# A nanobody against the regulatory protein MerR

The target is the regulatory protein MerR from Actinomycetes, possibly a single domain of it: MSTADRRTPDRRTPDRHTAGRPTLIPGPLAAQEVGVAPATIRKWVQLGHLEPAGKAGRAQLFRLEDVFAAERATRRAR

The starting binder is a nanobody (VHH): QVQLQESGGGLVQPGGSLRLSCAASGFTFDYYHMYWVRQAPEKGLEWVSTISDNGGERYYKESVKGRFTVSRDNAKNTLYLQMNSLKPEDAAQYYCATVDEDSEYDPKLYRGQGTQVTVSS

The predicted pose of the binder on its target:
Amino acid sequence: MSTADRRTPDRRTPDRHTAGRPTLIPGPLAAQEVGVAPATIRKWVQLGHLEPAGKAGRAQLFRLEDVFAAERATRRAR
Amino acid sequence: QVQLQESGGGLVQPGGSLRLSCAASGFTFDYYHMYWVRQAPEKGLEWVSTISDNGGERYYKESVKGRFTVSRDNAKNTLYLQMNSLKPEDAAQYYCATVDEDSEYDPKLYRGQGTQVTVSS
Repeated sequence: MSTADRRTPDRRTPDRHTAGRPTLIPGPLAAQEVGVAPATIRKWVQLGHLEPAGKAGRAQLFRLEDVFAAERATRRAR
Repeated sequence: QVQLQESGGGLVQPGGSLRLSCAASGFTFDYYHMYWVRQAPEKGLEWVSTISDNGGERYYKESVKGRFTVSRDNAKNTLYLQMNSLKPEDAAQYYCATVDEDSEYDPKLYRGQGTQVTVSS
């Protein structure tokens, strides 16, 4: 799974145990979908506007609905 | 080093079908989620589809669900996108992509040169 070709056997699957969500995407694609810089995704997580919903390797994956909700919440606060 | 090469684009009429391929090399293909993204003129990159590393989970942008099917053949290091019932709004440069999964929030996105899909009546 993911980036674990030379690592211990603890490979992360796409997190089916935390998924109930129809769509998981990584940060760079999330940023593109809502028209923000990639670093803004990290900022939203740090500020509590967005929660990761899964992982691929070390990369966090986000539910697309949550990304749009975070954009709406931070746009109004600006 | 990651190399991705898309092919299979072309000109089709509305309602037509195309099958895109993406040949991958320079990384352990079956360890990575793969993505299809597209870009229409004067627009940003748009996510289209995701397929998990083993192919067991597949996700689609709502506007293509039921018309597009993503698949992969890990023995051949190849990603596919079957596009049926094509509409003018599907016309775009299509890219296969993956991410550098060593970074948690800001992984580098890798994509190929793309293949053009044109839909005209």

Numbering runs sequentially along each chain and follows no antibody scheme. The structures are computer-generated and the binding effects are predicted from them, so nothing here is measured.

The site combines a target loop (Arg21 to Pro26), a helix carrying Pro28, Leu29 and Glu33, and two strands joined by a turn (Lys55 to Leu61). In the starting design, the binder's CDR3 reaches across the strands and helix, while CDR2 borders the loop. Binder Tyr35 and the framework residues Val37, Leu45 and Trp47 lie along the loop and helix.

Each candidate is made from the current lead, the best design so far, and compared with it. Substitutions carry forward only when a candidate takes the lead.

## The CDR2 edge and the CDR3 strand contact

Is Glu57Asp a predicted gain, a loss or neutral for binding?

Neutral, so it is not kept. Binder Glu57, in CDR2, has no lasting contact with the target, whereas the shorter aspartate forms a salt bridge with target Arg21. An ion pair at the edge of an interface may gain little over leaving both charges in water.

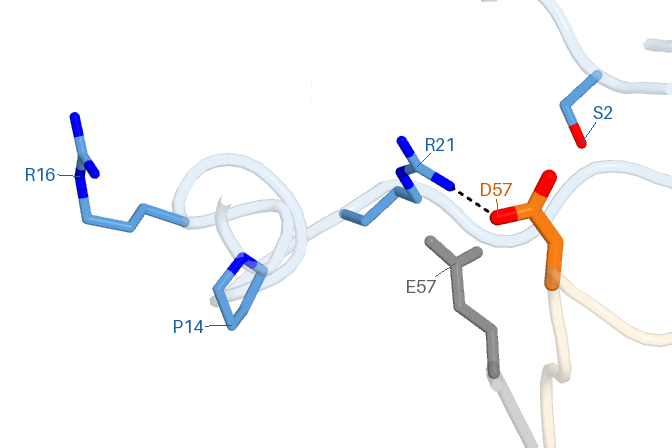
Glu57Asp is shown near target Arg16 and Arg21, with the old side chain gray, the new one orange and target residues blue. Each close-up shows one of several predicted models, with close polar atoms joined by dashes; a bond that most other predictions lack is treated as absent in the text.

Suppose Glu104Trp is present. Is the nanobody expected to become a poorer binder?

Yes, a poorer one. In CDR3, binder Glu104 rests against target Arg58 and shares a backbone-to-backbone hydrogen bond with target Gln60. The variant cannot be placed reliably, but a bulky indole plausibly suits this arginine neighbour less well than a flexible acid does.

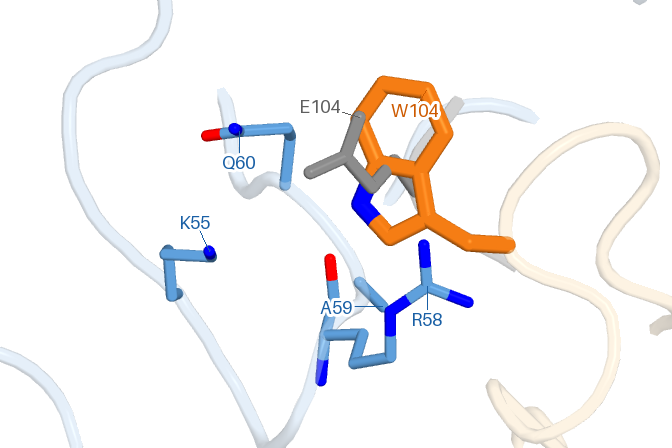
Glu104Trp is laid onto the lead's pose beside target Lys55, Arg58 and Gln60.

A quick check on Glu104Asp: predicted gain, loss or wash?

Loss. Aspartate keeps the charge and is one methylene shorter, yet the complex has no dependable arrangement. This suggests that charge alone is insufficient, and that glutamate's length helps it lie along target Arg58.

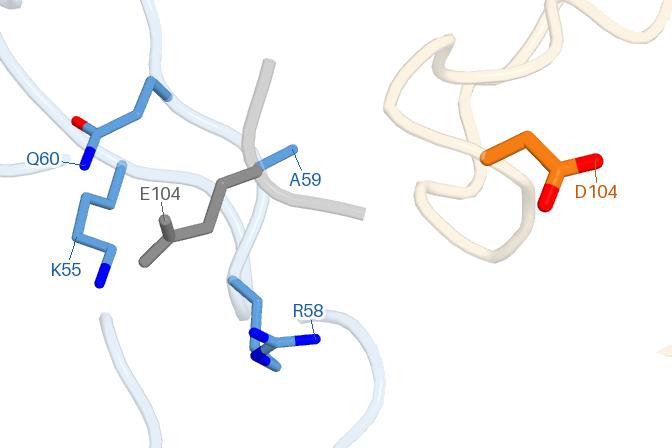
Glu104Asp is overlaid on the lead's pose near target Lys55, Arg58 and Gln60.

Does Ser52Met strengthen the binder's modelled hold on the target?

No, predicted binding stays roughly where it was, and serine remains. Binder Ser52, in CDR2, makes no regular contact, and methionine only grazes target Arg16. So light a touch probably buries too little nonpolar surface to matter.

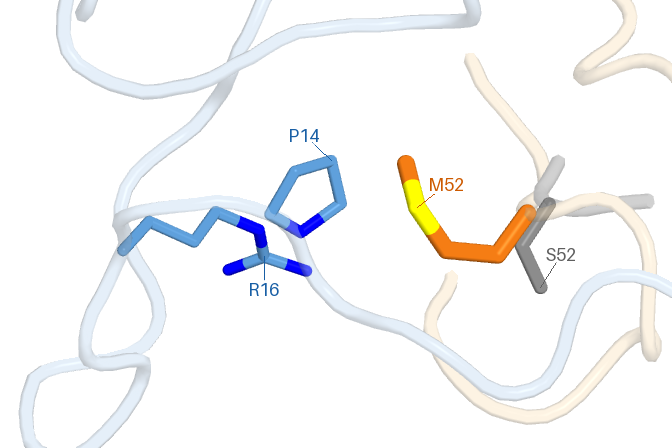
Ser52Met is shown with target Pro14 and Arg16.

## The CDR3 contacts and the flanking loops

Does Leu109Tyr count as a gain, a loss or neutral for predicted binding?

A loss. Binder Leu109, late in CDR3, makes a hydrophobic contact with Leu29 on the target helix. With tyrosine the binding geometry is uncertain, and the larger, rigid ring may fit this aliphatic patch poorly.

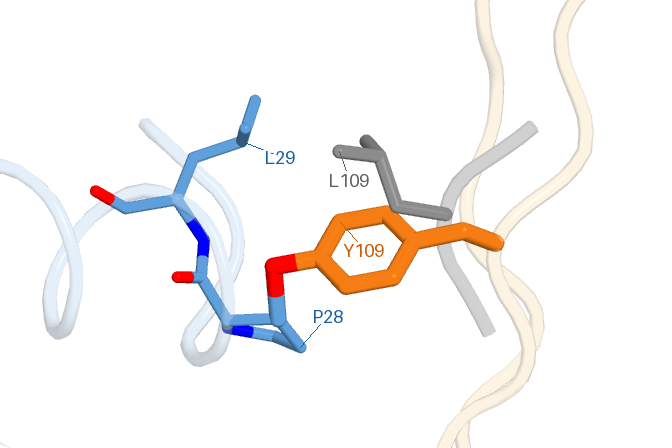
Leu109Tyr is shown beside target Pro28 and Leu29.

Suppose Asp30Ala and Glu101Tyr come together. Is the predicted result a poorer binder?

Yes, a poorer one. Binder Asp30, in CDR1, has no steady partner. Binder Glu101, in CDR3, lies against target Ala56 and Gly57 and pairs its backbone with that of target Arg58. Disturbing this turn contact is a plausible cause, but the variant has no trustworthy placement and neither substitution is tested alone.

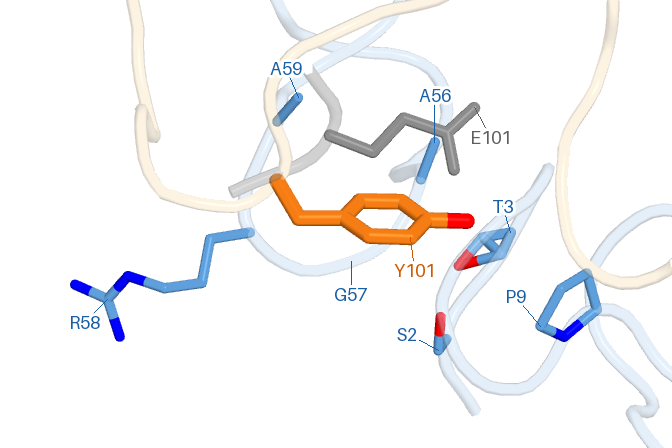
Glu101Tyr is shown near target Ala56, Gly57, Arg58 and Ala59.

A quick check on the binder's Arg58Ile: computed gain, loss or wash?

Gain, and this candidate becomes the current lead. Neither side chain at this CDR2 position engages the target consistently. Elsewhere, binder Glu101 gains a backbone-to-backbone hydrogen bond with target Ala59. The benefit may be indirect, through the shape of the binder, but the contacts do not show how.

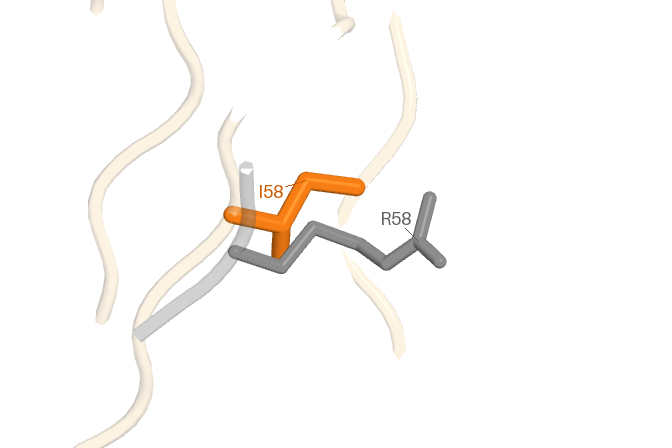
The binder's Arg58Ile is shown, with no target residue near enough to draw.

Is Leu109Ile expected to strengthen the hold on the target?

No, predicted binding gets weaker. Leucine meets target Leu29, while the isoleucine variant finds no reliable fit. These isomers differ in where they branch, so together with the tyrosine result this suggests that shape matters here as well as hydrophobicity.

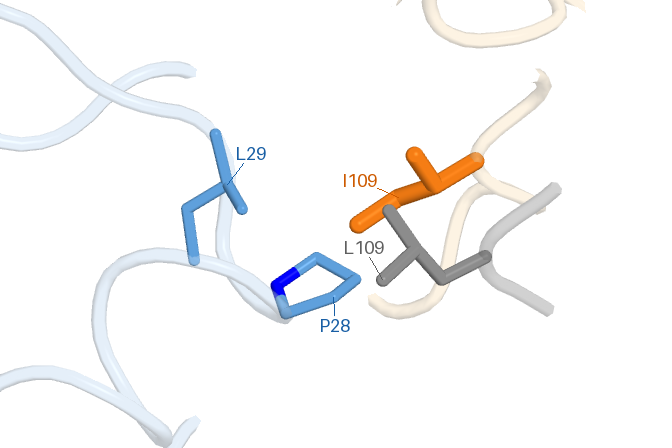
Leu109Ile is shown with target Pro28 and Leu29.

With Arg58Ile in place, is Glu104Asp a predicted gain, a loss or neutral?

A large loss. In this lead, binder Glu104 forms salt bridges with target Lys55 and Arg58 while keeping its backbone bond to target Gln60. The variant's contacts are uncertain, but a shorter acid may be unable to reach those charges with its backbone held in place.

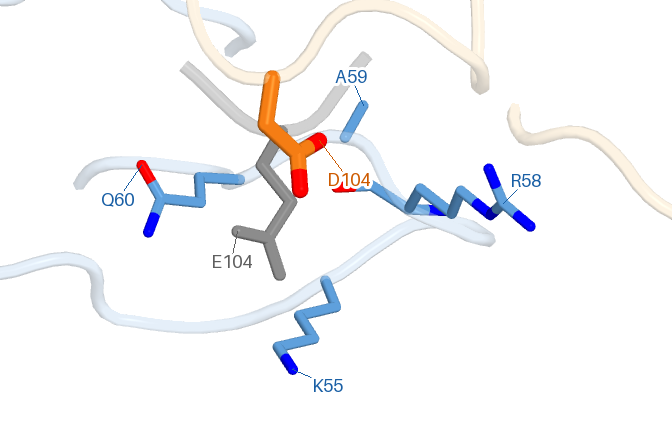
Glu104Asp is shown among target Lys55, Arg58, Ala59 and Gln60.

## Along the target's loop and helix

Suppose Tyr59Thr is introduced. Does the nanobody become a poorer binder in the prediction?

No, a far better one, and it takes the lead with Arg58Ile retained. Binder Tyr59, in CDR2, leans on target Thr23, whereas threonine only brushes target Pro22 and Thr23. The salt bridge from binder Lys61 to target Glu33 also disappears. These reduced contacts do not explain the gain, though a smaller residue may let the rest of the binder settle better.

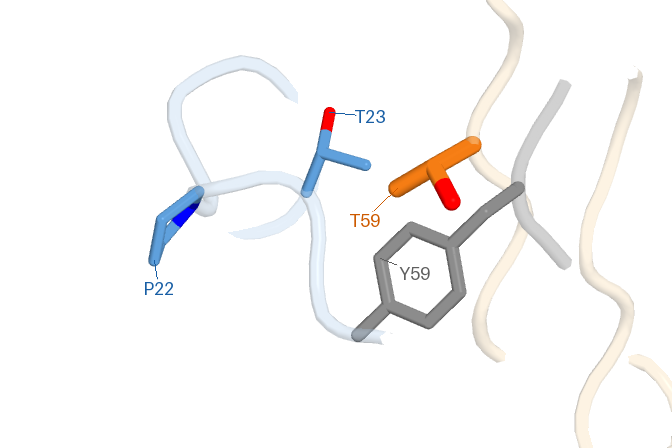
Tyr59Thr is shown beside target Pro22 and Thr23.

A quick check on Tyr35Arg: modelled gain, loss or wash?

A large loss. Binder Tyr35, in CDR1, sets its ring against target Pro26 and Leu29. The arginine variant cannot be positioned with confidence, and a charged group probably makes a poor replacement on this nonpolar surface.

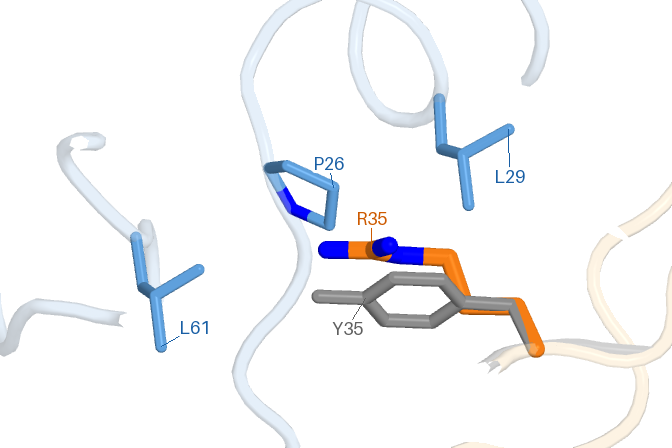
Tyr35Arg is laid onto the lead's pose near target Pro26, Leu29 and Leu61.

Does Tyr35Phe strengthen the predicted grip on the target?

No, it is predicted to be much weaker. Phenylalanine retains the ring that meets target Pro26 and Leu29, yet the variant's placement is uncertain. Only the hydroxyl is removed, so that group appears important, although the lead's contacts show no hydrogen bond from it to the target.

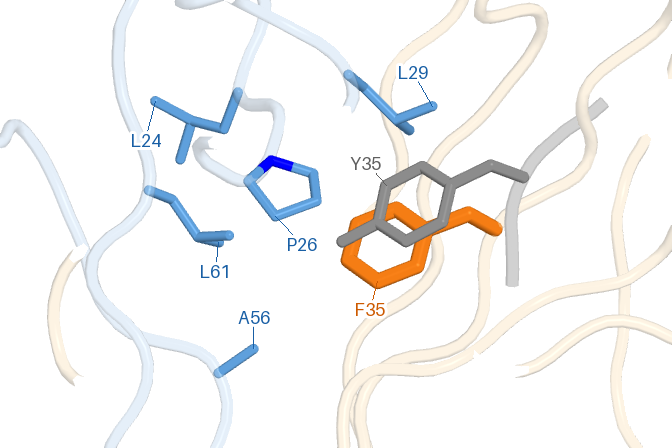
Tyr35Phe is shown with target Leu24, Pro26, Leu29 and Leu61.

## The strand contact and the CDR1 edge

Is Glu104Arg a gain, a loss or neutral for computed binding?

A loss. Glutamate forms a salt bridge with target Lys55 and lies against target Arg58 and Gln60. Arginine keeps the packing and backbone bond with Gln60, but loses the Arg58 contact and brings a positive charge close to Lys55. Repulsion is a likely cost, and the return of the bridge from binder Lys61 to target Glu33 does not compensate.

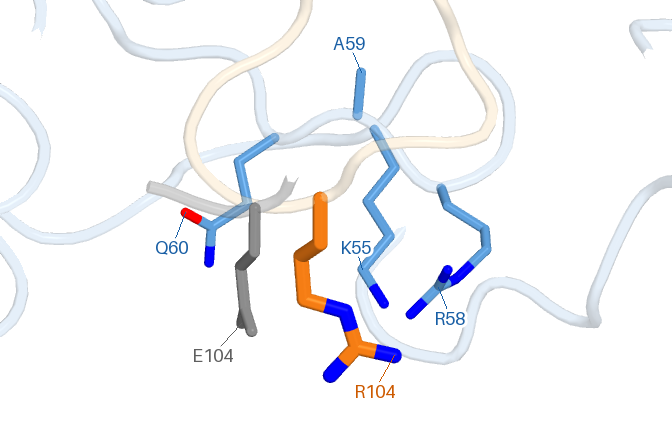
Glu104Arg is shown beside target Lys55, Arg58 and Gln60.

Suppose both Asp30Ser and Tyr31Asn are present. Is a poorer binder expected?

No, a better one, and the pair joins Arg58Ile and Tyr59Thr in the current lead. Neither CDR1 position holds a steady target contact immediately before or after the change. Small, neutral polar residues replace an acid and an aromatic ring, but the contacts offer no explanation, and the credit belongs to the pair.

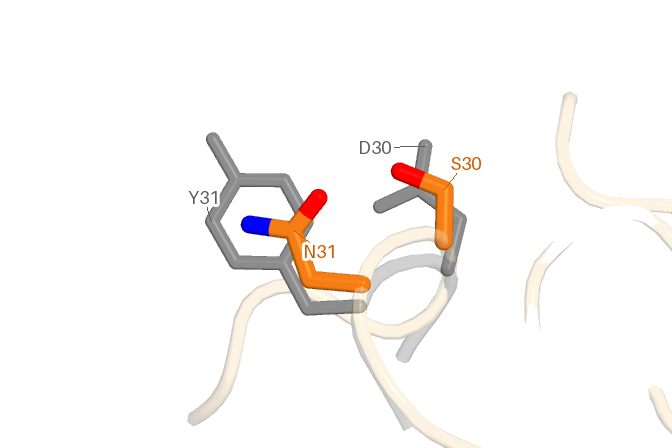
Asp30Ser and Tyr31Asn are shown, with no target residue close enough to draw.

## The central face and its rim

A quick check on Thr50Leu: expected gain, loss or wash?

A large loss. Binder Thr50, in CDR2, lightly contacts target Leu24 and Ile25. Leucine might seem a good match for these nonpolar neighbours, but the variant has no dependable fit. The space may be too tight, or threonine's hydroxyl may be needed.

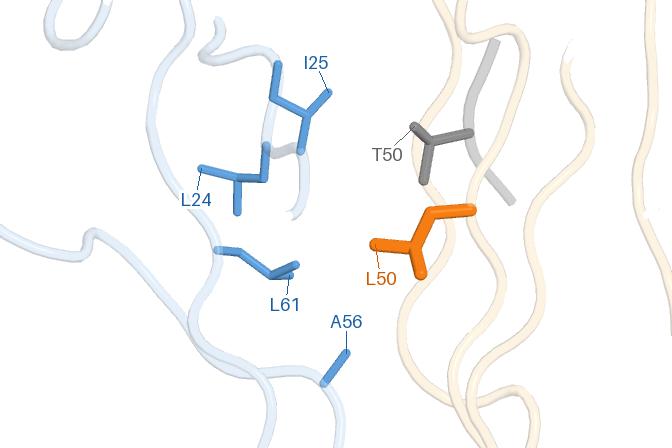
Thr50Leu is shown near target Leu24, Ile25, Ala56 and Leu61.

With the CDR1 pair in place, does Tyr35Phe strengthen the modelled hold?

No, predicted binding gets much weaker. Here phenylalanine still rests on target Pro26 and Leu29, but other contacts shift. Binder Thr50 gains a hydrogen bond to the backbone of target Leu24, and binder Thr59 and Glu101 settle against target Thr23 and Gly57, respectively. Meanwhile, binder Glu104 loses its bridge to target Lys55 and its contact with target Arg58, and binder Leu109 leaves target Pro28. The hydroxyl may therefore help maintain a seating that suits CDR3.

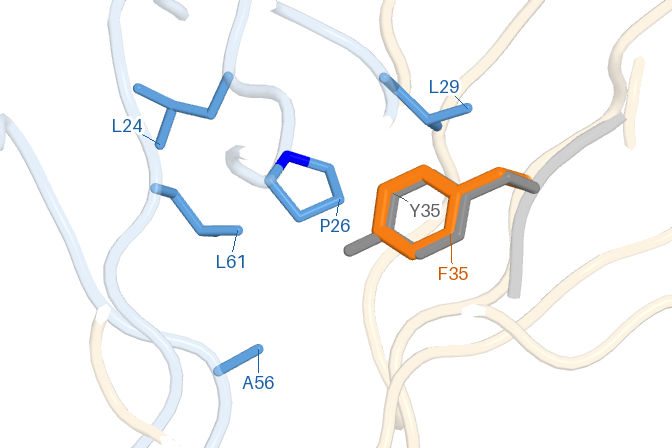
Tyr35Phe is shown among target Leu24, Pro26, Leu29 and Ala56.

On the current lead, is Glu57Asp a predicted gain, a loss or neutral?

Neutral, so glutamate stays. Binder Glu57 now skims target Arg21, and aspartate again forms a salt bridge with it. In both backgrounds, this added ion pair brings no clear predicted benefit.

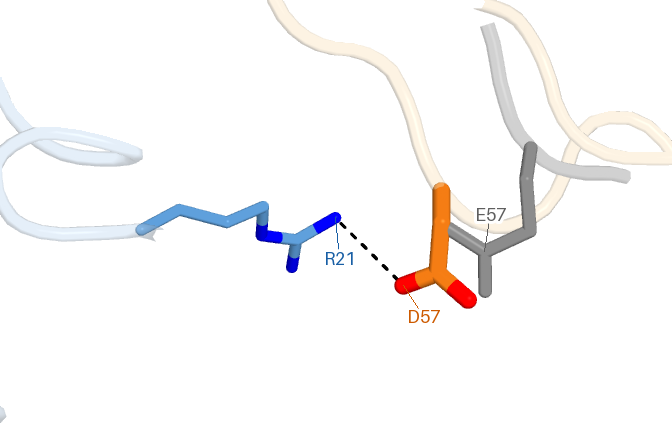
Glu57Asp is shown with target Arg21.

Suppose Glu101Tyr is combined with Pro107Ala. Is the nanobody predicted to bind more poorly?

Yes, far more poorly. Binder Glu101 touches target Ala56 and hydrogen-bonds to the backbones of target Gly57 and Arg58, while binder Pro107 nestles against target Pro28 and Ala59. The variant's contacts cannot be read reliably. Tyrosine may crowd the turn and alanine may loosen CDR3, but their effects cannot be separated.

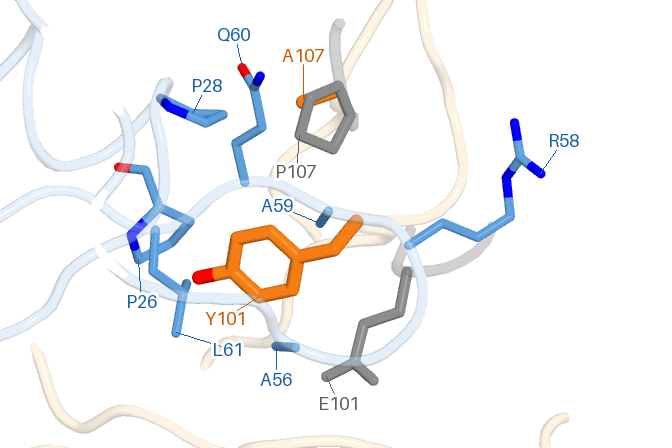
Glu101Tyr and Pro107Ala are overlaid on the lead's pose near target Pro28, Ala56, Arg58 and Ala59.

A quick check on Thr59Ile: predicted gain, loss or wash?

A large loss. Binder Thr59 makes only glancing contact with target Arg21 and Pro22, and isoleucine leaves the binding arrangement unresolved. Isoleucine shares threonine's branching but is larger and nonpolar. Since tyrosine also fares much worse than threonine, this position seems to favor a side chain that is both small and polar.

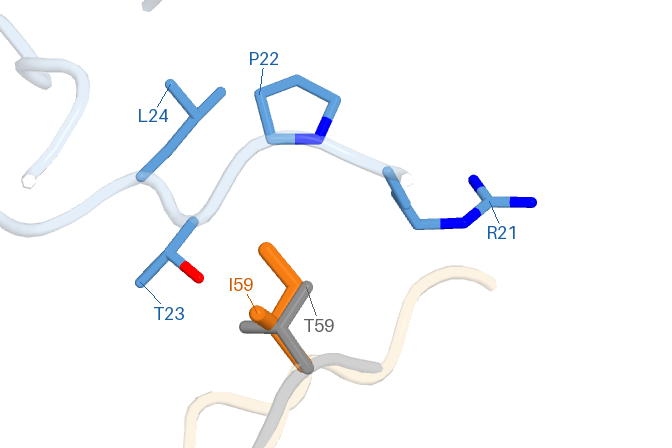
Thr59Ile is laid onto the lead's pose beside target Arg21, Pro22, Thr23 and Leu24.

## The whole interface

The best design overall carries Asp30Ser, Tyr31Asn, Arg58Ile and Tyr59Thr: QVQLQESGGGLVQPGGSLRLSCAASGFTFSNYHMYWVRQAPEKGLEWVSTISDNGGEITYKESVKGRFTVSRDNAKNTLYLQMNSLKPEDAAQYYCATVDEDSEYDPKLYRGQGTQVTVSS

It is predicted to bind far better than the starting design, with moderate confidence in the modelled interface.

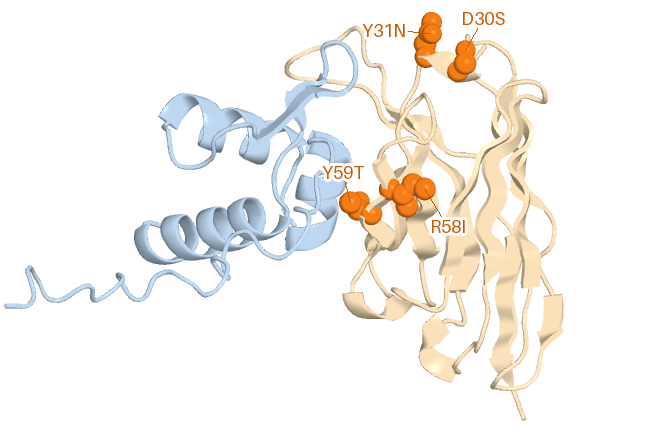
The final complex shows the target in pale blue and the binder in pale orange, with side chains that differ from the start as orange spheres.

At the target's loop and helix, the predictions favor a closely fitted, largely hydrophobic face. Binder Tyr35, with its hydroxyl intact, covers target Pro26 and Leu29, and binder Leu109 meets target Pro28 and Leu29. Binder Val37, Leu45, Trp47 and Val99 complete this face, though no candidate varies them.

At the target's strands, they favor backbone pairing with CDR3 and a long acid at binder position 104 that can reach target Lys55. Binder Glu101 and Pro107 are best retained, although that evidence comes only from paired substitutions. Binder Asp106 adds an untested salt bridge to target Arg42.

Elsewhere on the binder, they favor threonine at 50 and 59, isoleucine at 58, and Ser30 together with Asn31. They disfavor a shorter, aromatic or positive residue at 104, arginine or phenylalanine at 35, isoleucine or tyrosine at 109, and added bulk at 50 or 59. Extra edge contacts from positions 52 and 57 leave predicted binding about the same.